# Antibody variants against a helix-turn-helix domain protein

Our target is a helix-turn-helix domain protein from Capnocytophaga.

Here is its sequence, whose residues I name without a prefix: MKFLINIRKKRIEKGFSQEMMALELGISQSAYAKIENGKQKLPTRTLVRIAAILDTSIASLFDENVKDES

Here is the starting antibody Fv, its heavy (H:) and light (L:) chains each numbered sequentially: VH: EVQLVQSGAEVKKPGASVKVSCKASGYTFTSHYMHWVRQAPGQGLEWIGYIFLRTGQTTYARKFQGRVTMTADTSTSTVYMELSSLRSEDTAVYYCARGEYWLGYVPDYWGQGTLVTVSS VL: DVQVTQSPSSLSASVGDRVTITCRSSQSFLLDIMKLALSWYLHKPGKAPQLLIYETSTRASGVPDRFSGSGSGTDFTLTISSLQPEDFATYYCQQTVSPPFTFGQGTKVEIK

Computed backbone of the complex, before any changes:
């Protein structure tokens, strides 16, 4: 899913490890890694929490590729 | 218990600035958002923006960009909203509202409101 | 910007009535993500707004079960199954999908 790619991109941009995300969410690092890699279903409320932890809008996680204007 | 206590009513002239405070207690201040929302007489609720207290990062509605500044003092658990270049249409009750990040950006607890009157 | 529009703007009802208020979003989103970020508030004159429902259908702590929410896509509803005297208020929906986090224009519920 493109939103999983966007979650990973935003997490790396913010300098957060998968372990830090897992601690904030109250789950194991292995569980977070499976969710982020699409190996486990992302619960609805977990998505909302991820957006808030990353300080990004829910909508921005679902955006298609933004056209590059560099 | 979560409490948000706002500063008292203000009367201002057009062109002036106002700074409203919101003192938080009963939770871990730096793990949350603080929204500001206003209601002009006879109108609905209007979202102004938020500050993320972990980082100090702000997001403002475009209508207020350039006129609003939100800041925080973590030592006193207080958030401030300053609105400059006041006009008569800025007359409103201004609310601070906590956003718990476990609920996303949803404002869950609200301050009592601060009436700002801009008289021409 | 995402706009949300409420209907009706006002209504009058008797104690015990079932009341339904609608909130319509100007945009739909993939995976129905509006459902994750649609909330409802109660606002009485002279008091702070009170969160009633978040994530479309989840009641906030302490909110009576006569309040319920539903919806998907662009159409969402708040239902009061049996209106009580203390439910006289203005009700607002809000989206928190994308800033600005806009509110509906409000629905004033008056008791006959």
């Amino acid at each position: 899913m493109k939103f999983l790619i966007n979650i990973r991109k935003k997490r790396i941009e913010k300098g957060f490890s998968q372990e830090m995300m897992a601690l904030e969410l109250g789950i194991s690092q292995s569980a977070y890694a499976k969710i982020e890699n699409g190996k486990q279903k992302l619960p609805t409320r977990t998505l909302v929490r991820i957006a808030a932890i990353l300080d990004t809008s829910i909508a921005s996680l679902f955006d298609e590729n933004v056209k590059d204007e560099s | 218990e979560v409490q948000l206590v706002q500063s008292g009513a203000e009367v201002k002239k057009p062109g002036a600035s106002v700074k409203v405070s919101c003192k938080a207690s009963g939770y871990t201040f730096t793990s949350h958002y603080m929204h500001w929302v206003r209601q002009a007489p006879g109108q609905g609720l209007e979202w102004i923006g938020y500050i993320f207290l972990r980082t100090g990062q702000t997001t403002y509605a475009r209508k207020f960009q350039g006129r609003v500044t939100m800041t925080a003092d973590t030592s006193t658990s207080t958030v401030y909203m300053e609105l400059s270049s006041l006009r008569s249409e800025d007359t409103a009750v201004y609310y601070c509202a906590r956003g718990e990040y476990w609920l996303g950006y949803v404002p869950d607890y609200w301050g009592q409101g601060t009436l700002v009157t801009v008289s021409s | 910007d995402v706009q949300v529009t409420q209907s009706p703007s006002s209504l009058s009802a008797s104690v015990g009535d079932r009341v339904t208020i609608t909130c319509r979003s100007s945009q739909s989103f993939l995976l129905d993500i509006m459902k994750l970020a649609l909330s409802w508030y109660l606002h009485k004159p002279g008091k702070a707004p009170q969160l009633l429902i978040y994530e479309t259908s989840t009641r906030a702590s302490g909110v009576p079960d006569r309040f319920s929410g539903s919806g998907s896509g662009t159409d969402f509803t708040l239902t009061i199954s049996s209106l009580q005297p203390e439910d006289f208020a203005t009700y607002y929906c809000q989206q928190t999908v994308s800033p600005p986090f806009t509110f509906g224009q409000g629905t004033k519920v008056e008791i006959k």

Every structure and every shift in binding that I describe is a prediction, and none has been measured.

## CDR-L3 and the heavy-chain loops

Our first trial is L:P99Y, and predicted affinity rises relative to the start. The proline in CDR-L3 only grazes target S57, whereas tyrosine lies against both T56 and S57, so the gain plausibly comes from covering more surface. The pose also shifts, bringing L:L30 onto target F62 and costing H:Y33 its hydrogen bond to D55. This variant becomes the running best.

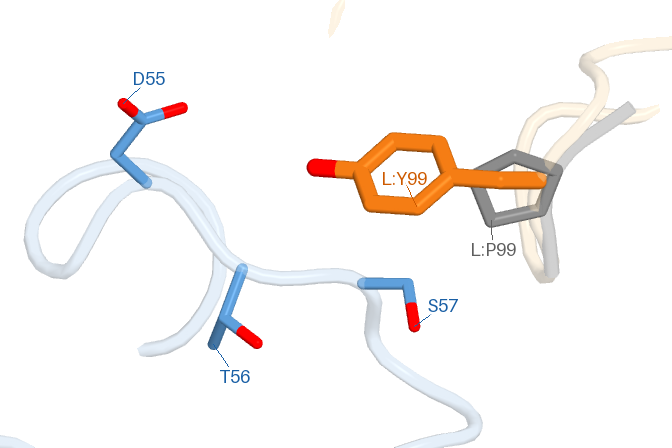
Here is L:P99Y, with the old side chain gray, the new one orange, and target D55, T56 and S57 blue. Here and below, any dashes link polar atoms that lie close in one sampled model; the description keeps to bonds found in a majority of the models.

Next comes H:R54N+L:Y99Q, and computed affinity worsens sharply. We give up the salt bridge from H:R54 in CDR-H2 to target E24, along with the ring against T56 and S57. The complex cannot be modelled reliably, so there are no new contacts to inspect, and we cannot divide the blame. Neither change is kept.

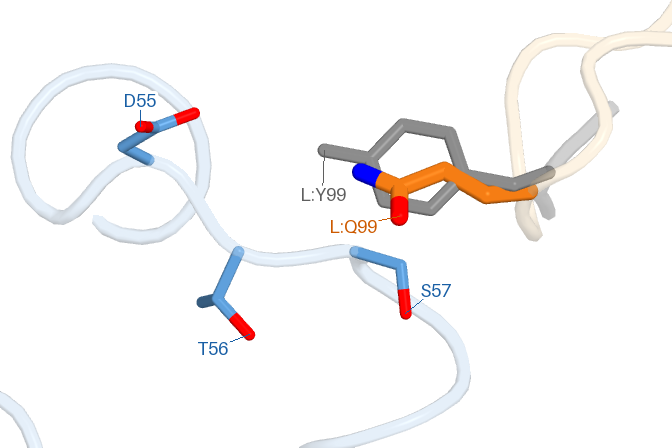
L:Y99Q is shown with target D55, T56 and S57.

H:W102E is predicted to make the binder neither tighter nor looser than the running best. The CDR-H3 tryptophan rests on target R49, which glutamate hardly reaches despite its complementary charge. New contacts from H:Y33, H:Y101 and H:Y105 may make up the difference. We keep the tryptophan.

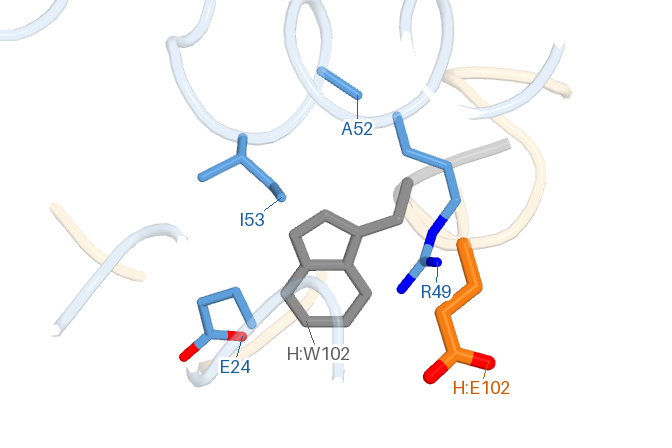
H:W102E appears among target E24, R49, A52 and I53.

## CDR-L1 and CDR-H2

After L:L30F, modelled binding looks about the same. The CDR-L1 leucine touches target F62, and phenylalanine reaches F3 as well. But neighboring L:L31 loses its own contact with F62, so the larger ring may simply redistribute the hydrophobic packing. The running best stands.

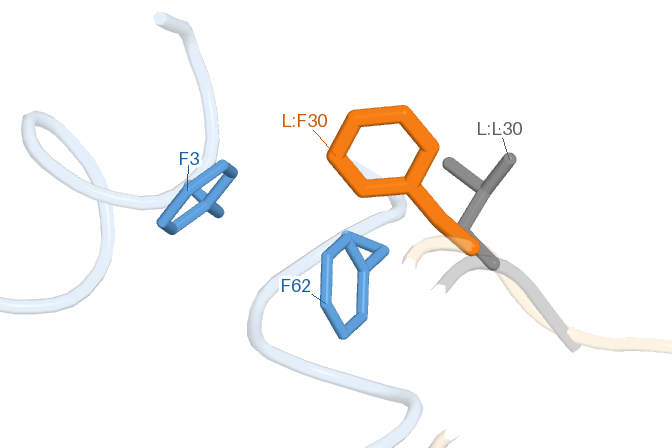
L:L30F is drawn beside target F3 and F62.

In the predictions, H:T55V appears to be neutral. This CDR-H2 threonine only brushes target D55, and the similarly sized valine makes no lasting contact, which suggests the hydroxyl contributes little. Hydrogen bonds appear from H:Q57 to target K14 and from H:Y105 to the A52 backbone, without a net benefit. Threonine stays.

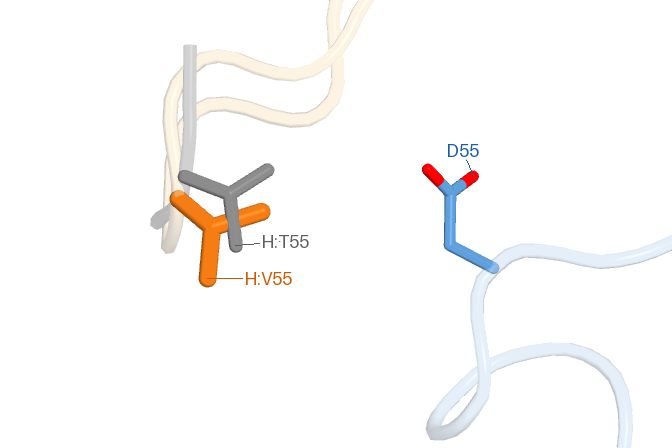
This view shows H:T55V and target D55.

With L:L30W, predicted affinity matches the running best. Tryptophan leans on target F62 just as leucine does, and elsewhere H:R54 adds packing against E24. Neither aromatic replacement has helped, so leucine seems to supply all the hydrophobic surface this position needs, and we retain it.

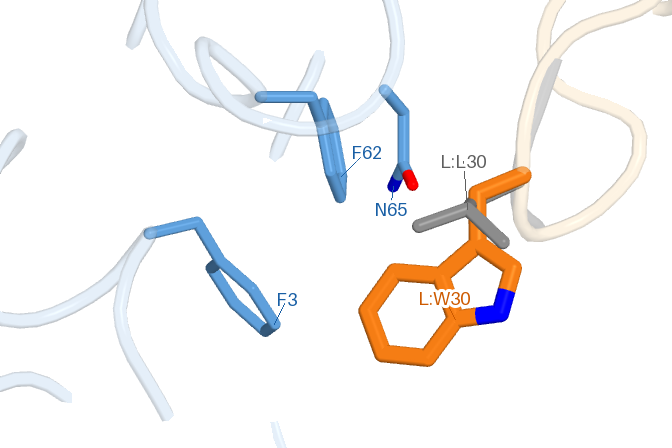
L:L30W is shown with target F3, F62 and N65.

Now we have L:A37V, and computed affinity improves. Alanine and valine both make only glancing contact with target I58, so the direct contact does not explain it. Around them, L:F29 gains target A59 and L:V97 gains I58, while L:I33 loses I58. Perhaps the branched side chain settles CDR-L1 and its neighbors differently. We carry L:A37V forward.

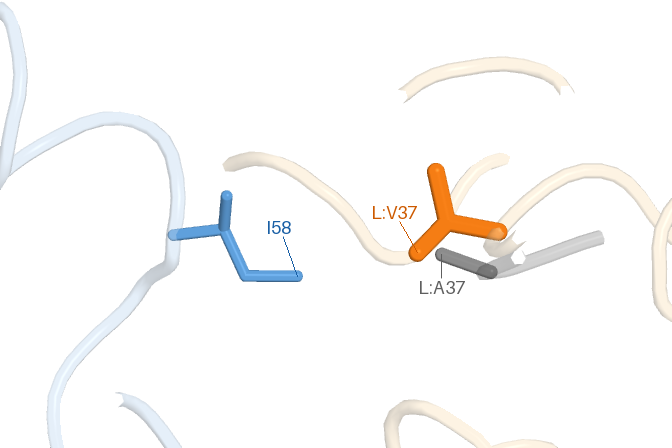
Here we see L:A37V next to target I58.

## The CDR3 loops and the surface around target A59

H:W102G+L:Y99K is expected to make a far looser binder than the running best. Glycine gives up tryptophan's packing against target L25 and R49, and probably makes the loop more flexible. Lysine trades tyrosine's contacts with T56 and S57 for a salt bridge to D55 and a hydrogen bond to its backbone. H:Y101 also loses its hydrogen bond to E24. The new charge pair apparently cannot cover these losses, though we cannot say which change costs more. Both are dropped.

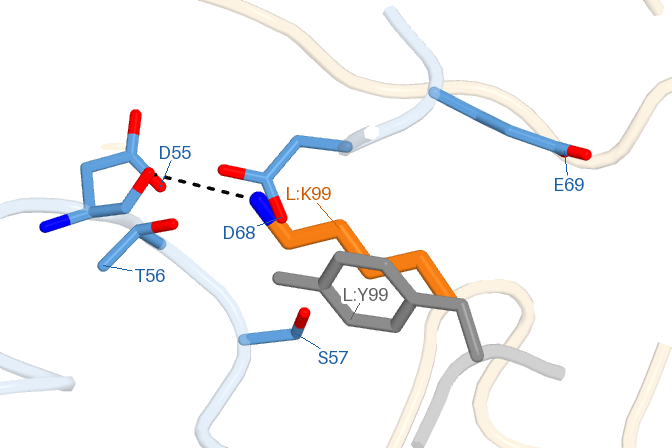
L:Y99K is drawn with target D55, T56, S57, D68 and E69.

After L:F29L, modelled binding looks weaker. Both side chains touch target A59, while L:I33 exchanges V48 for I58 and F62. Those contacts offer no clear explanation, although a flat ring may fill this space or support CDR-L1 better than leucine can. Phenylalanine stays.

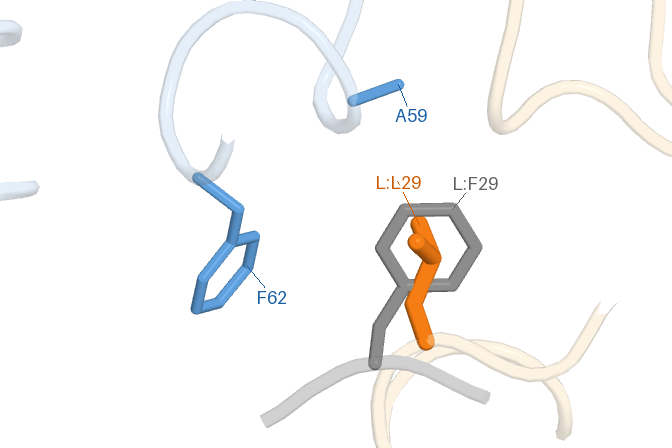
L:F29L appears beside target A59 and F62.

Going by the predictions, L:L31Y is neutral. Leucine at this CDR-L1 position contacts target F3, and tyrosine spans F3 and F62. As at L:30, extra aromatic surface against these phenylalanines brings no evident reward, and the running best is unchanged.

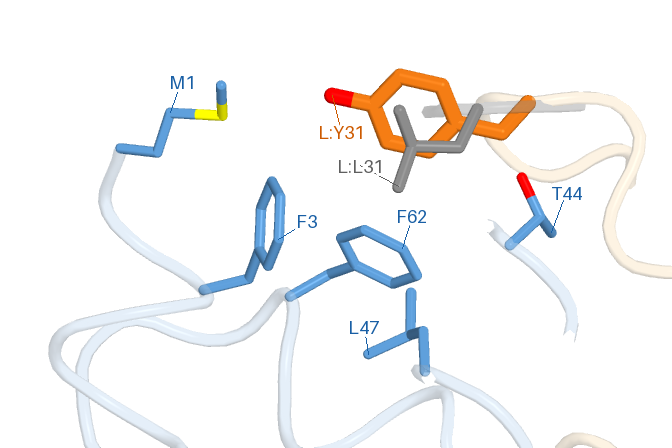
L:L31Y is shown among target M1, F3, T44, L47 and F62.

The variant L:S98F has lower predicted affinity than the running best. Serine sits in CDR-L3 just within reach of target S57 and A59. Phenylalanine presses against A59, and several contacts appear elsewhere, although L:I33 loses V48. The contacts alone do not account for the decline; the bulky ring may strain the loop between L:V97 and L:Y99. We keep serine.

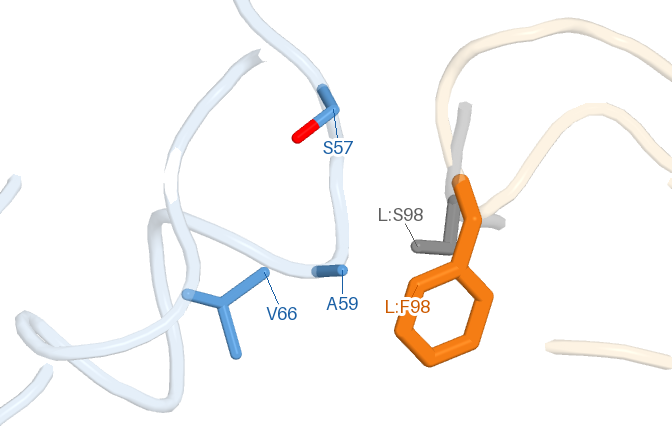
This view shows L:S98F with target S57, A59 and V66.

Next is H:Y101V, and computed affinity improves. The CDR-H3 tyrosine hydrogen-bonds to target E24 and rests on the helical residues A52 and I53. Valine loses the bond but preserves that packing. Meanwhile L:I33 gains I58 and F62, and L:Y99 slips off T56. A compact hydrophobic group may be enough here, since a hydrogen bond to glutamate must compete with water. H:Y101V joins the running best.

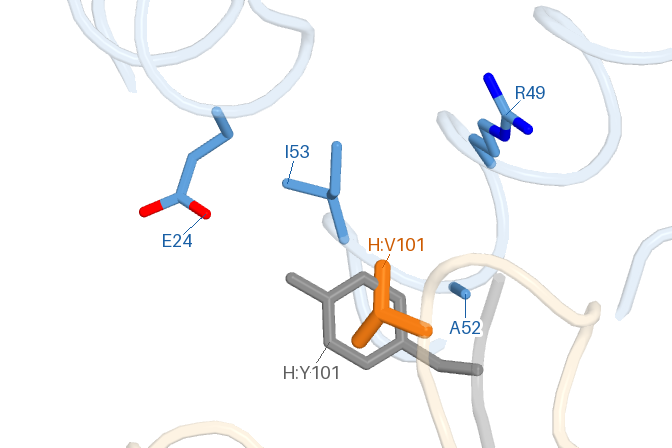
H:Y101V is drawn with target E24, R49, A52 and I53.

L:Y99P, a return to the starting residue, is predicted to make the binder much looser. Tyrosine lies against target S57 and hydrogen-bonds to its backbone, while proline scarcely reaches it. CDR-L1 also loses contacts with F62, V48 and R45. Because this change comes alone, it ties the effect to L:99, where tyrosine may help seat the wider light-chain surface. Tyrosine stays.

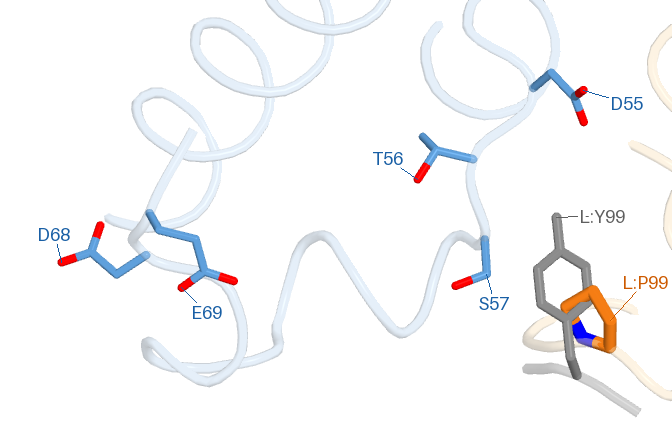
L:Y99P appears with target D55, T56, S57, D68 and E69.

After H:Y105W+L:V97L, modelled binding seems unchanged. In CDR-H3, tryptophan gives up tyrosine's hydrogen bonds to the target backbone at A51 and T56, but extends its packing from A52 to A51 and I58. Leucine preserves valine's backbone hydrogen bonds with I58 and A59, which need no particular side chain. Some CDR-L1 contacts fall away. Gains and losses may cancel, and neither change is carried forward.

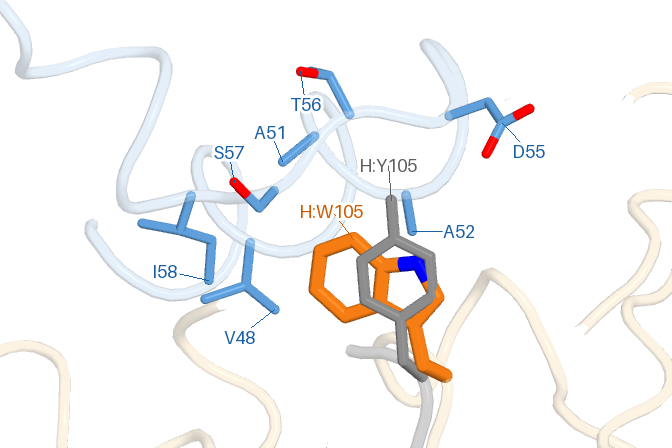
H:Y105W is shown with target residues including A51, A52, T56 and I58.

## Around target D55 and I58

In the predictions, H:T55E appears to compromise binding. Where threonine only skims target D55, glutamate puts a negative charge close to that aspartate. Valine was tolerated here, so repulsion is a likelier cause than the missing hydroxyl. H:V101 also loses A52, and L:I33 loses F62. We stay with threonine.

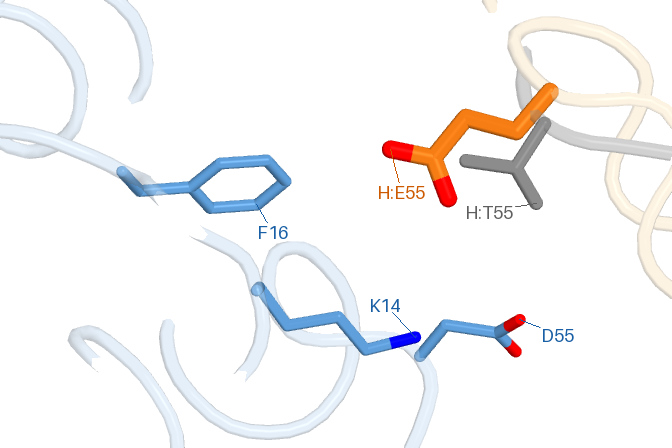
Here is H:T55E with target K14, F16 and D55.

For L:I33Y, predicted affinity is level with the running best. The CDR-L1 isoleucine nestles among target T44, V48, I58 and F62. Tyrosine covers much the same patch, exchanging V48 for L47, while neighboring contacts reshuffle. This largely hydrophobic surface seems to accept either shape, and isoleucine remains.

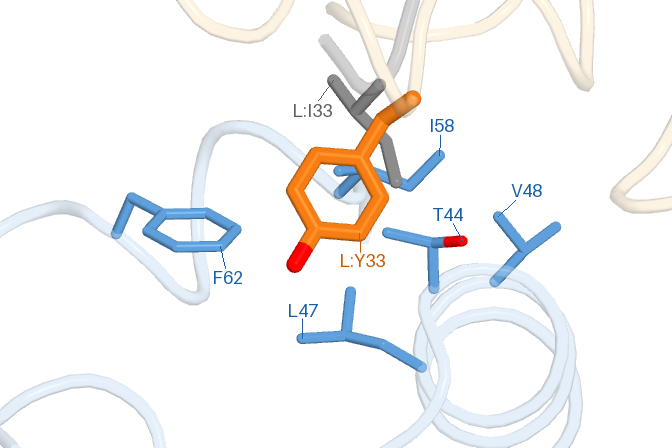
L:I33Y is drawn among target T44, L47, V48, I58 and F62.

Now take H:Y33H+H:Y105K, for which computed affinity improves. In CDR-H1, histidine keeps the hydrogen bond to target D55, but loses tyrosine's packing there and its bond to the A52 backbone. Lysine keeps the contact with A52 and the bond to the T56 backbone, but loses the bond to A51. L:Y99 regains T56 and gives up its bond to S57. These contacts do not readily explain the gain. Lysine's positive charge may suit the neighborhood of D55, but neither change is tested alone, so we carry them forward as a pair.

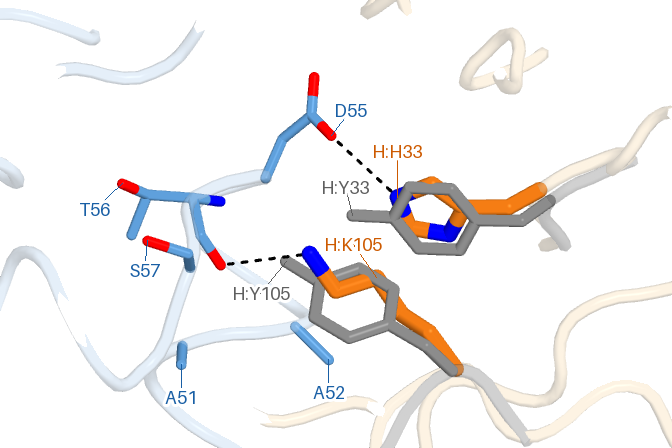
H:Y33H+H:Y105K is shown with target A51, A52, D55, T56 and S57.

## The interface as a whole

The best design overall is H:Y33H+H:Y101V+H:Y105K+L:A37V+L:P99Y. It ranks far above the start in predicted binding, and its interface is modelled with confidence.

Here is its sequence: VH: EVQLVQSGAEVKKPGASVKVSCKASGYTFTSHHMHWVRQAPGQGLEWIGYIFLRTGQTTYARKFQGRVTMTADTSTSTVYMELSSLRSEDTAVYYCARGEVWLGKVPDYWGQGTLVTVSS VL: DVQVTQSPSSLSASVGDRVTITCRSSQSFLLDIMKLVLSWYLHKPGKAPQLLIYETSTRASGVPDRFSGSGSGTDFTLTISSLQPEDFATYYCQQTVSYPFTFGQGTKVEIK

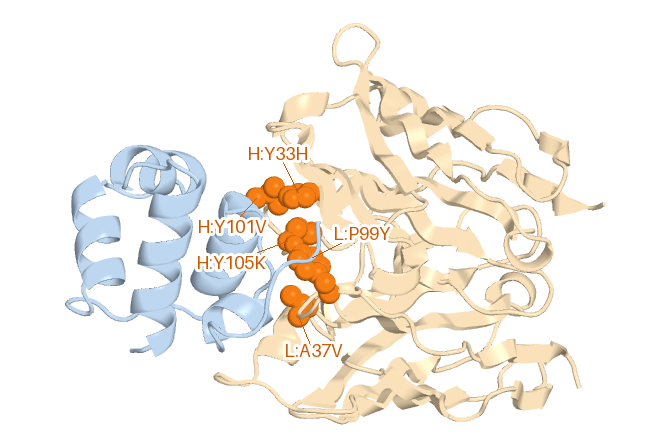
The whole final complex has the target in pale blue, the binder in pale orange, and the side chains that differ from the start as orange spheres.

So what does this target want from a binder? On the light chain, the predictions favor tyrosine at L:99, lying over target T56 and S57, with the backbone of L:97 bonded to I58 and A59 and a small serine between them. They also favor a hydrophobic CDR-L1 across target F3, T44, V48, I58, A59 and F62. Phenylalanine outranks leucine at L:29, and valine outranks alanine at L:37. Aliphatic side chains suffice at L:30, L:31 and L:33, where aromatic rings bring no predicted gain.

On the heavy chain, the predictions favor a compact valine at H:101 against target A52, and histidine at H:33 together with lysine at H:105, hydrogen-bonding to D55 and the T56 backbone respectively. H:W102 covers L25 and R49, though glutamate is tolerated there in an earlier variant. The modelled interface also has H:Y50 and H:F52 at D55, and salt bridges from H:R54 to E24, H:R62 to E69 and L:E55 to R45, but no trial isolates their worth.

The predictions argue against a negative charge at H:55 beside target D55, a bulky ring at L:98, and trimming the ring at L:29. Above all, they argue against giving up L:Y99, since every variant that replaces it, alone or with another change, is predicted to bind far more weakly.